Mutating an antibody Fv against an LtfC/p132/Gp6 beta-sandwich domain-containing protein

The surface covered by the starting antibody centres on a turn and its flanking strands in the target, an LtfC/p132/Gp6 beta-sandwich domain-containing protein, and extends onto a neighbouring loop. All structures and binding outcomes here are computer predictions, not measurements.

Target, possibly one domain of the full protein: MIEPGRYDITIYQGGTFKLDLQYKDSSSNPVNMTGYVVTAKLFSRKGDTLLATFTNTFTAQSDGKFQLSLTPAQTSAITEQGQYDVLIQEPGGDRFFLLQGNAFLDIGLSSQ

Starting design: VH: EVQLVESGGGLVQPGGSLRLSCAASGYTFGFYFLHWVRQAPGKGLEWIGGIGLVDGDKIFSPKFKGRFTISADTSKNTAYLQMNSLRAEDTAVYYCARKDPPQGLDYWGQGTLVTVSS VL: DIQMTQSPSSLSASVGDRVTITCRASSSENIYFIHWYQQKPGKAPKLLIYSYTYLASGVPSRFSGSRSGTDFTLTISSLQPEDFATYYCQQSSGPKTFGQGTKVEIK

Backbone model:
Amino acid sequence: MIEPGRYDITIYQGGTFKLDLQYKDSSSNPVNMTGYVVTAKLFSRKGDTLLATFTNTFTAQSDGKFQLSLTPAQTSAITEQGQYDVLIQEPGGDRFFLLQGNAFLDIGLSSQ
Amino acid sequence: EVQLVESGGGLVQPGGSLRLSCAASGYTFGFYFLHWVRQAPGKGLEWIGGIGLVDGDKIFSPKFKGRFTISADTSKNTAYLQMNSLRAEDTAVYYCARKDPPQGLDYWGQGTLVTVSS
Amino acid sequence: DIQMTQSPSSLSASVGDRVTITCRASSSENIYFIHWYQQKPGKAPKLLIYSYTYLASGVPSRFSGSRSGTDFTLTISSLQPEDFATYYCQQSSGPKTFGQGTKVEIK
Repeated sequence: MIEPGRYDITIYQGGTFKLDLQYKDSSSNPVNMTGYVVTAKLFSRKGDTLLATFTNTFTAQSDGKFQLSLTPAQTSAITEQGQYDVLIQEPGGDRFFLLQGNAFLDIGLSSQ
Repeated sequence: EVQLVESGGGLVQPGGSLRLSCAASGYTFGFYFLHWVRQAPGKGLEWIGGIGLVDGDKIFSPKFKGRFTISADTSKNTAYLQMNSLRAEDTAVYYCARKDPPQGLDYWGQGTLVTVSS
Repeated sequence: DIQMTQSPSSLSASVGDRVTITCRASSSENIYFIHWYQQKPGKAPKLLIYSYTYLASGVPSRFSGSRSGTDFTLTISSLQPEDFATYYCQQSSGPKTFGQGTKVEIK
């Protein structure tokens, strides 16, 4: 897991997707994410079609820990590779992208 | 090394306009928010507003919304504060400051003085 | 909007003294984003403490920050000659506001 910047993910079609994250500052202190809003979305390669919206679950919010997930129903409906981003908004209104990257799709061999 | 350099301050008459610049160097400009803060002579600090440099999103103190605008040119690593309808009480040193997203304002420029006087 | 009220507005102290500055928030909810700044005459402010308790990079360990309810405290455990300055608290839980400042002077 890299802090700000680029990180590519792989989604296995028909499976559960989970990405566990911890937000840390530049001094490696965990960020208390109380009052933060996390929005994460998957788009087509061109960026013009919304393919899915990740569910955010704070796993230890005061320690900056959260999980982005897609259900098997959501991943089954994804039929193309794309790109995603993770947008974080602080309580005071400052917004920034924490992560961006490619989202590769793996259909899996058992479906063949 | 991180540097922020304000410019464009000076003497202006009441009702006038002035555009301040903040040139940034030594870091990736688009990853940080940039904020404007002013300080009247002998007084405390007052937040004006800020701009997110990836998407140009802006937040303003309610006091300044409408008279002041914030913009940026990412190709020049520069943010701007446009001040209109200036009044004597706008006389201050104007700072730009970088915000580390999880932290406060971690780097400040030296400031530029704006004097509004007849 | 959250107001920050600092006390005292000024104080006099000697080198080696323990100094305590308090900043009170007007609201008790979601006030985790209190920062402290030091400003010397003719200079820009400098970040000392973020999120009420963490030291900013390069800040000496004699500085500390704490919270009790709506009261936030900056403590200098043993005042040094370079610590004579004005100190500001700032909240970022809504539209950003600063306390009015506390000037620390040599006795």

Numbering runs sequentially along each chain. Antibody residues are marked heavy or light. Each variant is made from, and compared with, the best design so far, called the working design.

1. Problem: Assume heavy K99E + heavy D100S + light F33R + light S93T were introduced. Is binding predicted to drop? Solution: Yes, sharply, and the starting design is kept. Originally, in CDR-H3, heavy K99 forms salt bridges with target E90 and D94, and heavy D100 hydrogen-bonds to target S26. Light F33 (CDR-L1) rests against target Y36 and P91, while light S93 (CDR-L3) grazes target P91 and G92. The variant cannot be placed reliably. Putting glutamate beside acidic residues is a likely cause, but no mutation is tested alone.

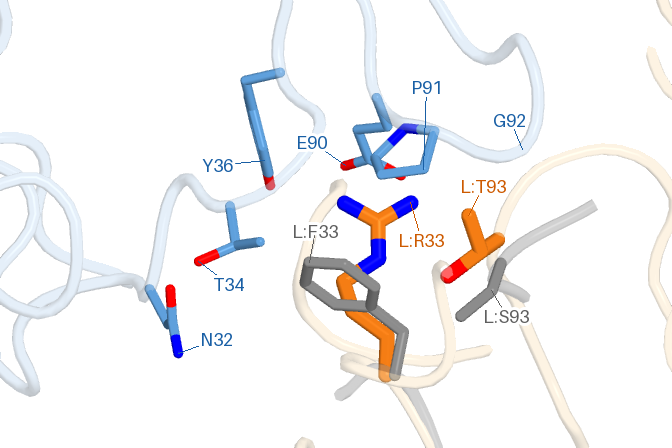
Light F33R + light S93T laid onto the earlier pose near target Y36, P91 and G92, with old side chains gray, new ones orange and target residues blue. These views use one predicted model apiece and draw its polar contacts as dashes; only those that persist from model to model count as bonds in the text.

2. Problem: Evaluate the effect of heavy F33P + heavy K99S + heavy P102A + light F33L on affinity. Solution: Predicted affinity decreases greatly, so the working design stands. Beforehand, heavy F33 (CDR-H1) lies against target D94 and R95, and heavy P102 (CDR-H3) against target D25 and V31. The variant shrinks both, along with light F33, and removes the charge of heavy K99. No dependable pose emerges, and the blame cannot be divided.

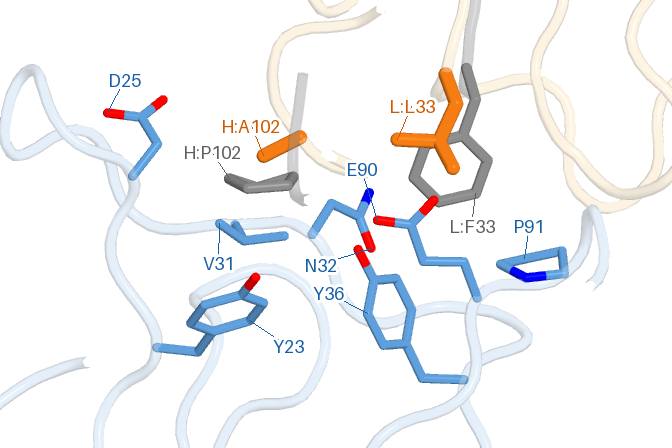
Light F33L + heavy P102A laid onto the earlier pose near target D25, V31, Y36 and P91.

3. Problem: Does binding get worse or better with heavy G52N? Solution: Better, the prediction says, and this becomes the working design. The CDR-H2 glycine has no lasting contact, whereas asparagine hydrogen-bonds to the backbone of target R95. CDR-H1 also engages the target's N-terminus: heavy F31 meets target M1 and bonds backbone to backbone with target I2, which heavy F33 now touches too. These gains apparently outweigh the lost packing of heavy V54 with target F97 and heavy K99 with target D94.

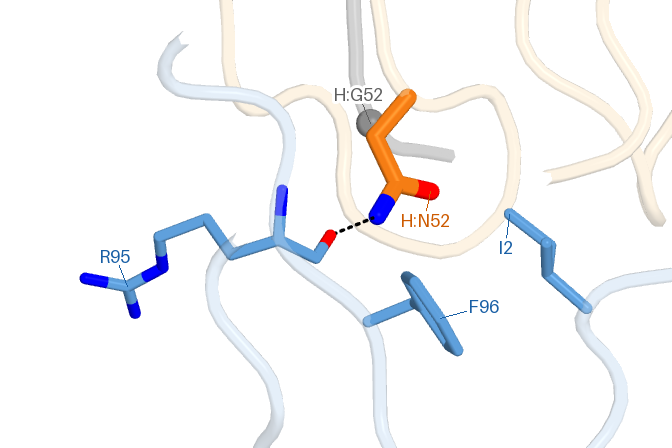
Heavy G52N beside target I2, R95 and F96.

4. Problem: Does heavy K99S represent an improvement in binding? Solution: No, a large predicted regression, and it is discarded. Serine is short and neutral, so it cannot reproduce the salt bridges from this CDR-H3 lysine to target E90 and D94, and the complex has no trustworthy pose. This mutation alone is enough to do severe damage, which suggests that it contributed in variant 2.

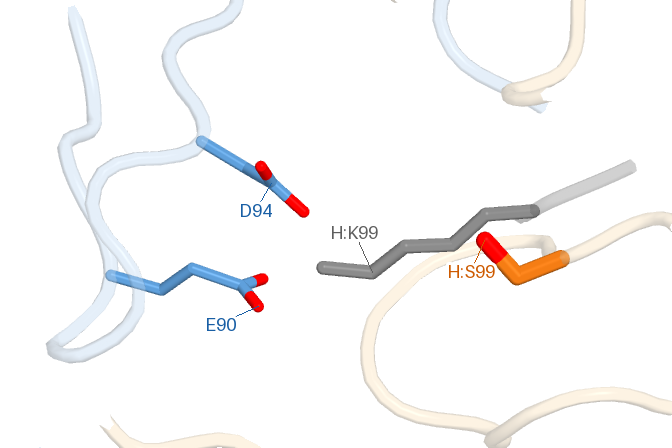
Heavy K99S beside target E90 and D94.

5. Problem: Assume heavy K99T were introduced. Is binding predicted to drop? Solution: Yes, steeply, and lysine stays. Threonine offers a methyl group more than serine, but still lacks the reach and charge to pair with target E90 and D94. The pose is again uncertain. This acidic site seems to need a positive partner.

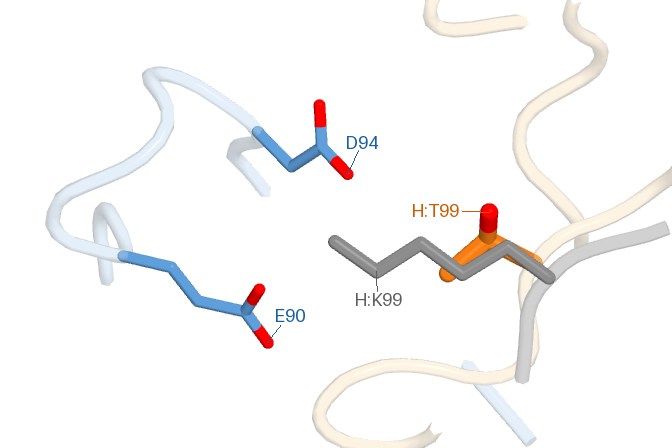
Heavy K99T beside target E90 and D94.

6. Problem: Evaluate the effect of heavy P101Y on affinity. Solution: Computed affinity falls a long way, and proline is retained. This CDR-H3 residue nestles against target I2 and F96, whereas the tyrosine variant yields no reliable placement. The larger ring may not fit, or the loop may depend on proline's rigidity.

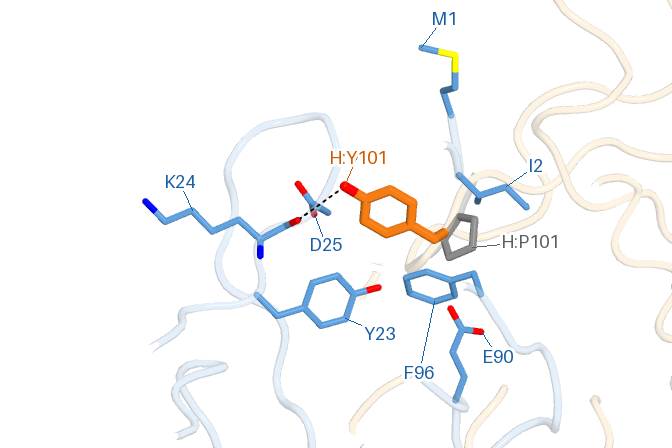
Heavy P101Y near target I2 and F96.

7. Problem: Does binding get worse or better with light Y50D? Solution: Most likely neither, by the prediction, so the working design is unchanged. This framework tyrosine lies against target D25 and hydrogen-bonds to target D25 and N29. The shorter aspartate keeps no regular contact, which suggests those interactions contribute little here.

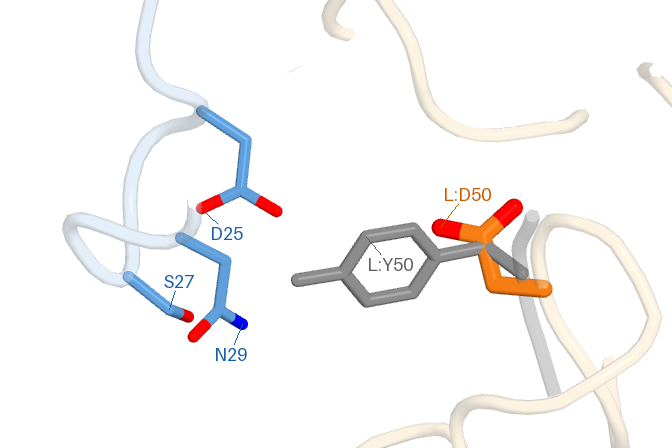
Light Y50D near target D25, S27 and N29.

8. Problem: Does heavy G30R represent an improvement in binding? Solution: Yes, a predicted improvement, and it joins the working design. The CDR-H1 glycine has no stable contact, and arginine only brushes target I2 and E3. A positive charge near that glutamate may help, but no salt bridge appears, and such faint contacts do not fully explain the gain.

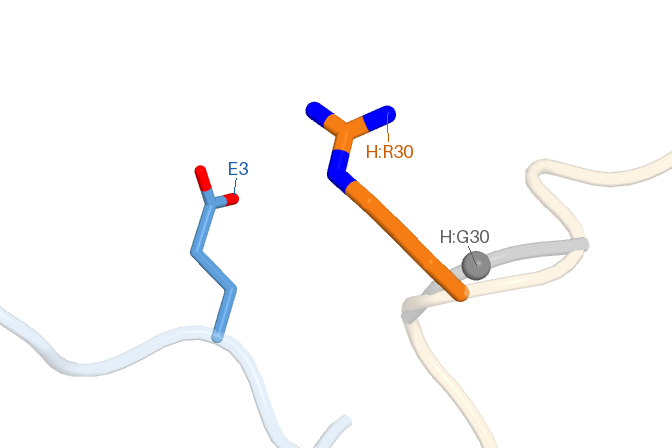
Heavy G30R near target E3.

9. Problem: Assume light Y50F were introduced. Is binding predicted to drop? Solution: Yes, and tyrosine stays. Without the hydroxyl, the hydrogen bonds to target D25 and N29 vanish and the ring only skims target D25. Heavy Y32 also loses target M1, and heavy Q103 its hydrogen bond to target S26. Since aspartate gave up the tyrosine's bonds at no evident cost, their loss is an incomplete explanation. The more distant changes may matter, or a purely nonpolar ring may suit this polar loop poorly.

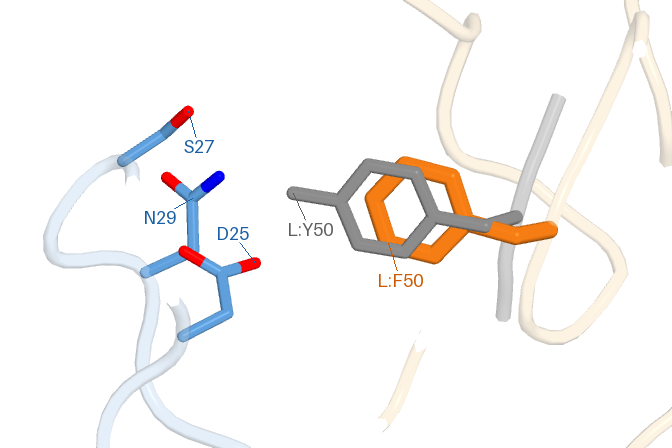
Light Y50F near target D25, S27 and N29.

10. Problem: Evaluate the effect of heavy F31Y + heavy F33P + heavy P102L + light Y32Q on affinity. Solution: Predicted affinity increases, and all four mutations are carried forward. In CDR-H1, heavy Y31 lies against target E3 and P4, giving up the phenylalanine's contacts with target M1 and I2. Heavy P33 keeps target D94 and F96 but releases I2 and R95. In CDR-H3, heavy L102 still covers target D25 and V31 and adds a backbone hydrogen bond to target E90, plausibly because leucine has the backbone NH that proline lacks. In CDR-L1, light Q32 trades packing against target N32 and T34 for a hydrogen bond to the target N32 backbone.

Elsewhere, heavy N52 gains a bond to the target G93 backbone and settles against target D94 and R95, while heavy V54 leaves target I2 and heavy D100 loses its bonds to target M1 and S26. The credit belongs to the set, although heavy F33P, also present in variant 2, is evidently tolerated here.

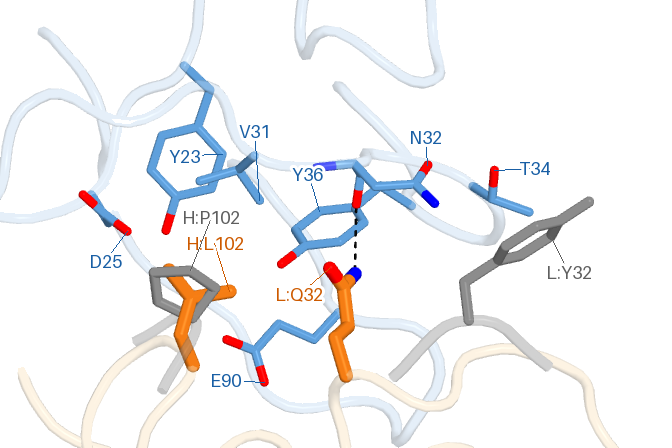
Heavy P102L + light Y32Q near target D25, V31, N32, T34 and E90.

11. Problem: Does binding get worse or better with heavy D57N? Solution: Neither, in all likelihood, as modelled, and aspartate remains. The neutral CDR-H2 asparagine still lies against target R95 but forms no salt bridge, and heavy I59 loses target D94. The bridge may be dispensable because heavy D55 also pairs with target R95 in the working design.

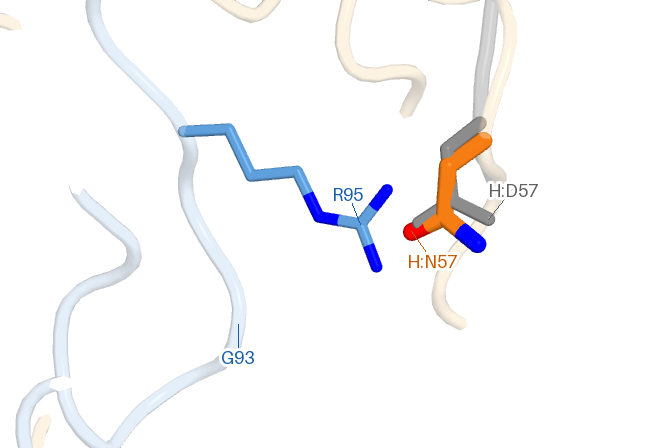
Heavy D57N beside target G93 and R95.

12. Problem: Does heavy K99S + heavy L102A + heavy L105F + light S93Y represent an improvement in binding? Solution: No, a predicted regression, and none is adopted. Heavy S99 hydrogen-bonds to target D94, but the salt bridge to target E90 is gone. Heavy A102 keeps target V31 and the backbone bond to E90 while losing D25. Heavy 105 (CDR-H3) has no persistent contact as either residue. Light Y93 turns a faint touch into packing with target P91 and a backbone bond to target G92. Peripheral contacts are reshuffled, with gains at target S26, S27 and T34 and losses that include target L87. Given variants 4 and 5, the missing lysine is the leading suspect.

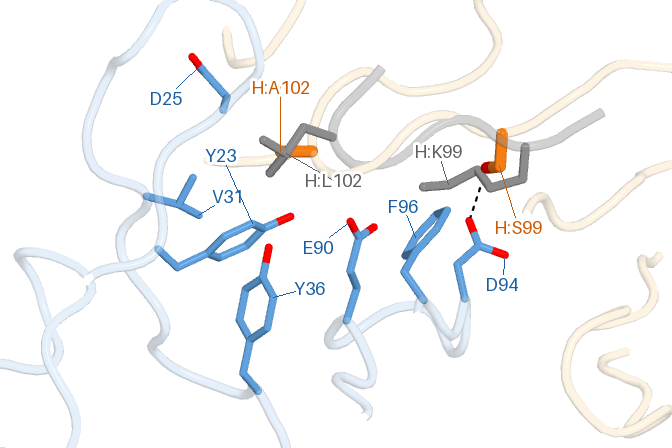
Heavy L102A + heavy K99S near target D25, V31, E90 and D94.

13. Problem: Assume light G94E were introduced. Is binding predicted to drop? Solution: Yes, so glycine stays. This CDR-L3 residue just grazes target P91 and G92. Glutamate presses against target G92, and heavy L102 gains target Y23, but heavy I59 loses target D94 and light N30 loses target P91. The added bulk or charge may disturb the fit around the turn.

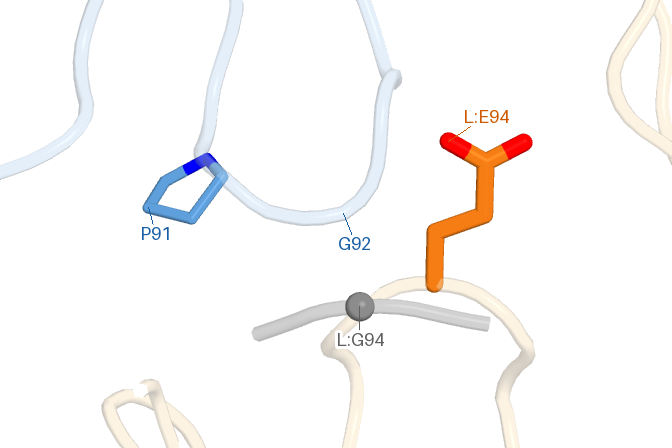
Light G94E beside target P91 and G92.

14. Problem: Evaluate the effect of light G94L on affinity. Solution: Affinity is expected to decrease, and the working design holds. Leucine also meets target G92, with the same losses at heavy I59 and light N30. Light Q32 exchanges its bond to target N32 for contact with target P91. Because charged and nonpolar side chains both fare worse, the site probably favors glycine's small size or backbone freedom.

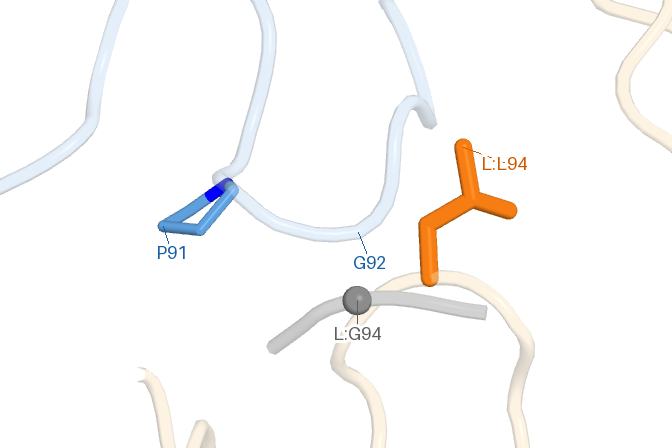
Light G94L beside target P91 and G92.

15. Problem: Does binding get worse or better with heavy T28R + heavy Y32F + heavy Q103I + light F33N? Solution: Much worse, as predicted, and the set is dropped. In CDR-H1, heavy R28 converts a glancing contact with target E3 into a salt bridge, but heavy F32 loses the tyrosine's hydrogen bond and most of its packing with target I2. Heavy I103 (CDR-H3) gives up a faint contact with target S26. Light N33 scarcely reaches target Y36, E90 and P91, which phenylalanine covers. The new bridge and added contacts with target Y23 and N29 apparently cannot compensate.

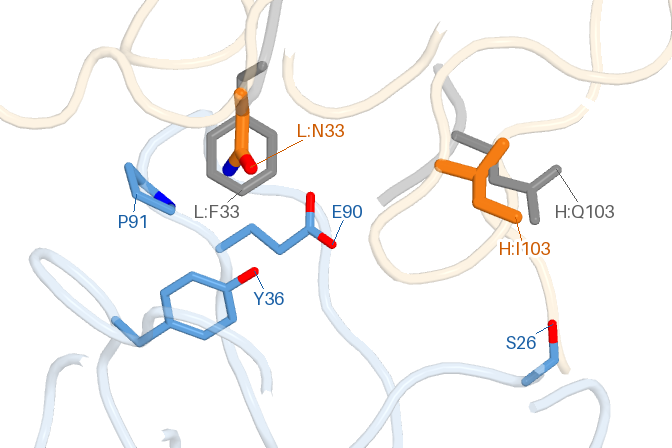
Light F33N + heavy Q103I near target S26, Y36, E90 and P91.

16. Problem: Does light F33N alone represent an improvement in binding? Solution: No, a computed regression, and phenylalanine is kept. Asparagine leaves target Y36 and E90 and only brushes target P91. Light N30 also loses target P91, although light Q32 gains a hydrogen bond to target N32. A small polar group seems a poor substitute for a broad ring against tyrosine and proline. The drop is smaller than in variant 15, suggesting that the other mutations there added to the harm.

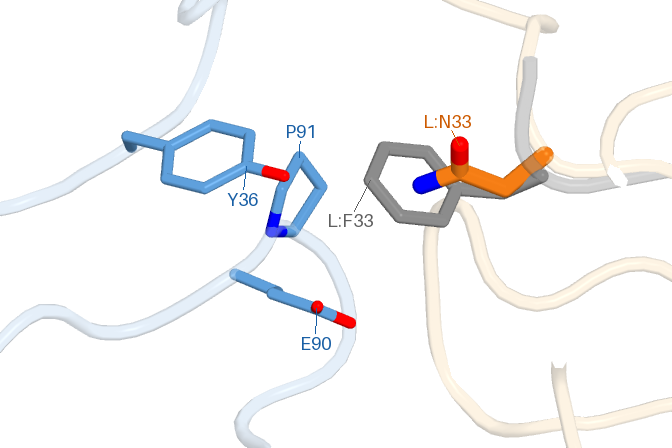
Light F33N near target Y36, E90 and P91.

The best design is variant 10, which carries heavy G30R + heavy F31Y + heavy F33P + heavy G52N + heavy P102L + light Y32Q. It is predicted to bind far better than the starting design, with a confidently modelled interface.

Final design: VH: EVQLVESGGGLVQPGGSLRLSCAASGYTFRYYPLHWVRQAPGKGLEWIGGINLVDGDKIFSPKFKGRFTISADTSKNTAYLQMNSLRAEDTAVYYCARKDPLQGLDYWGQGTLVTVSS VL: DIQMTQSPSSLSASVGDRVTITCRASSSENIQFIHWYQQKPGKAPKLLIYSYTYLASGVPSRFSGSRSGTDFTLTISSLQPEDFATYYCQQSSGPKTFGQGTKVEIK

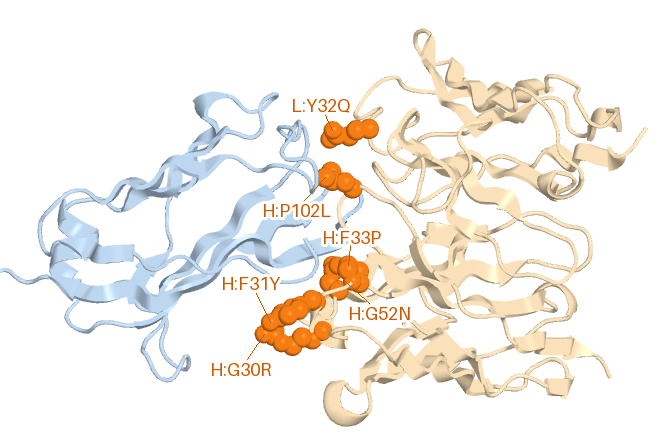
The whole final complex, with the target pale blue, the binder pale orange and side chains that differ from the start as orange spheres.

For this target, the predictions favor a binder built around the turn and strands from target E90 to F97. Its acidic residues call for lysine at heavy 99, with heavy H35 and light K96 also engaging target D94. Asparagine at heavy 52 suits the exposed backbone, proline at heavy 101 fits against target F96, and an aromatic ring at light 33 covers target Y36 and P91. At the edges, the predictions favor arginine at heavy 30 and, as a group, heavy Y31, heavy P33, heavy L102 and light Q32. The charge at heavy 57 appears optional, and light 50 accepts tyrosine or aspartate. They argue against short neutral or acidic residues at heavy 99, tyrosine at heavy 101, bulky side chains at light 94, asparagine at light 33 and phenylalanine at light 50.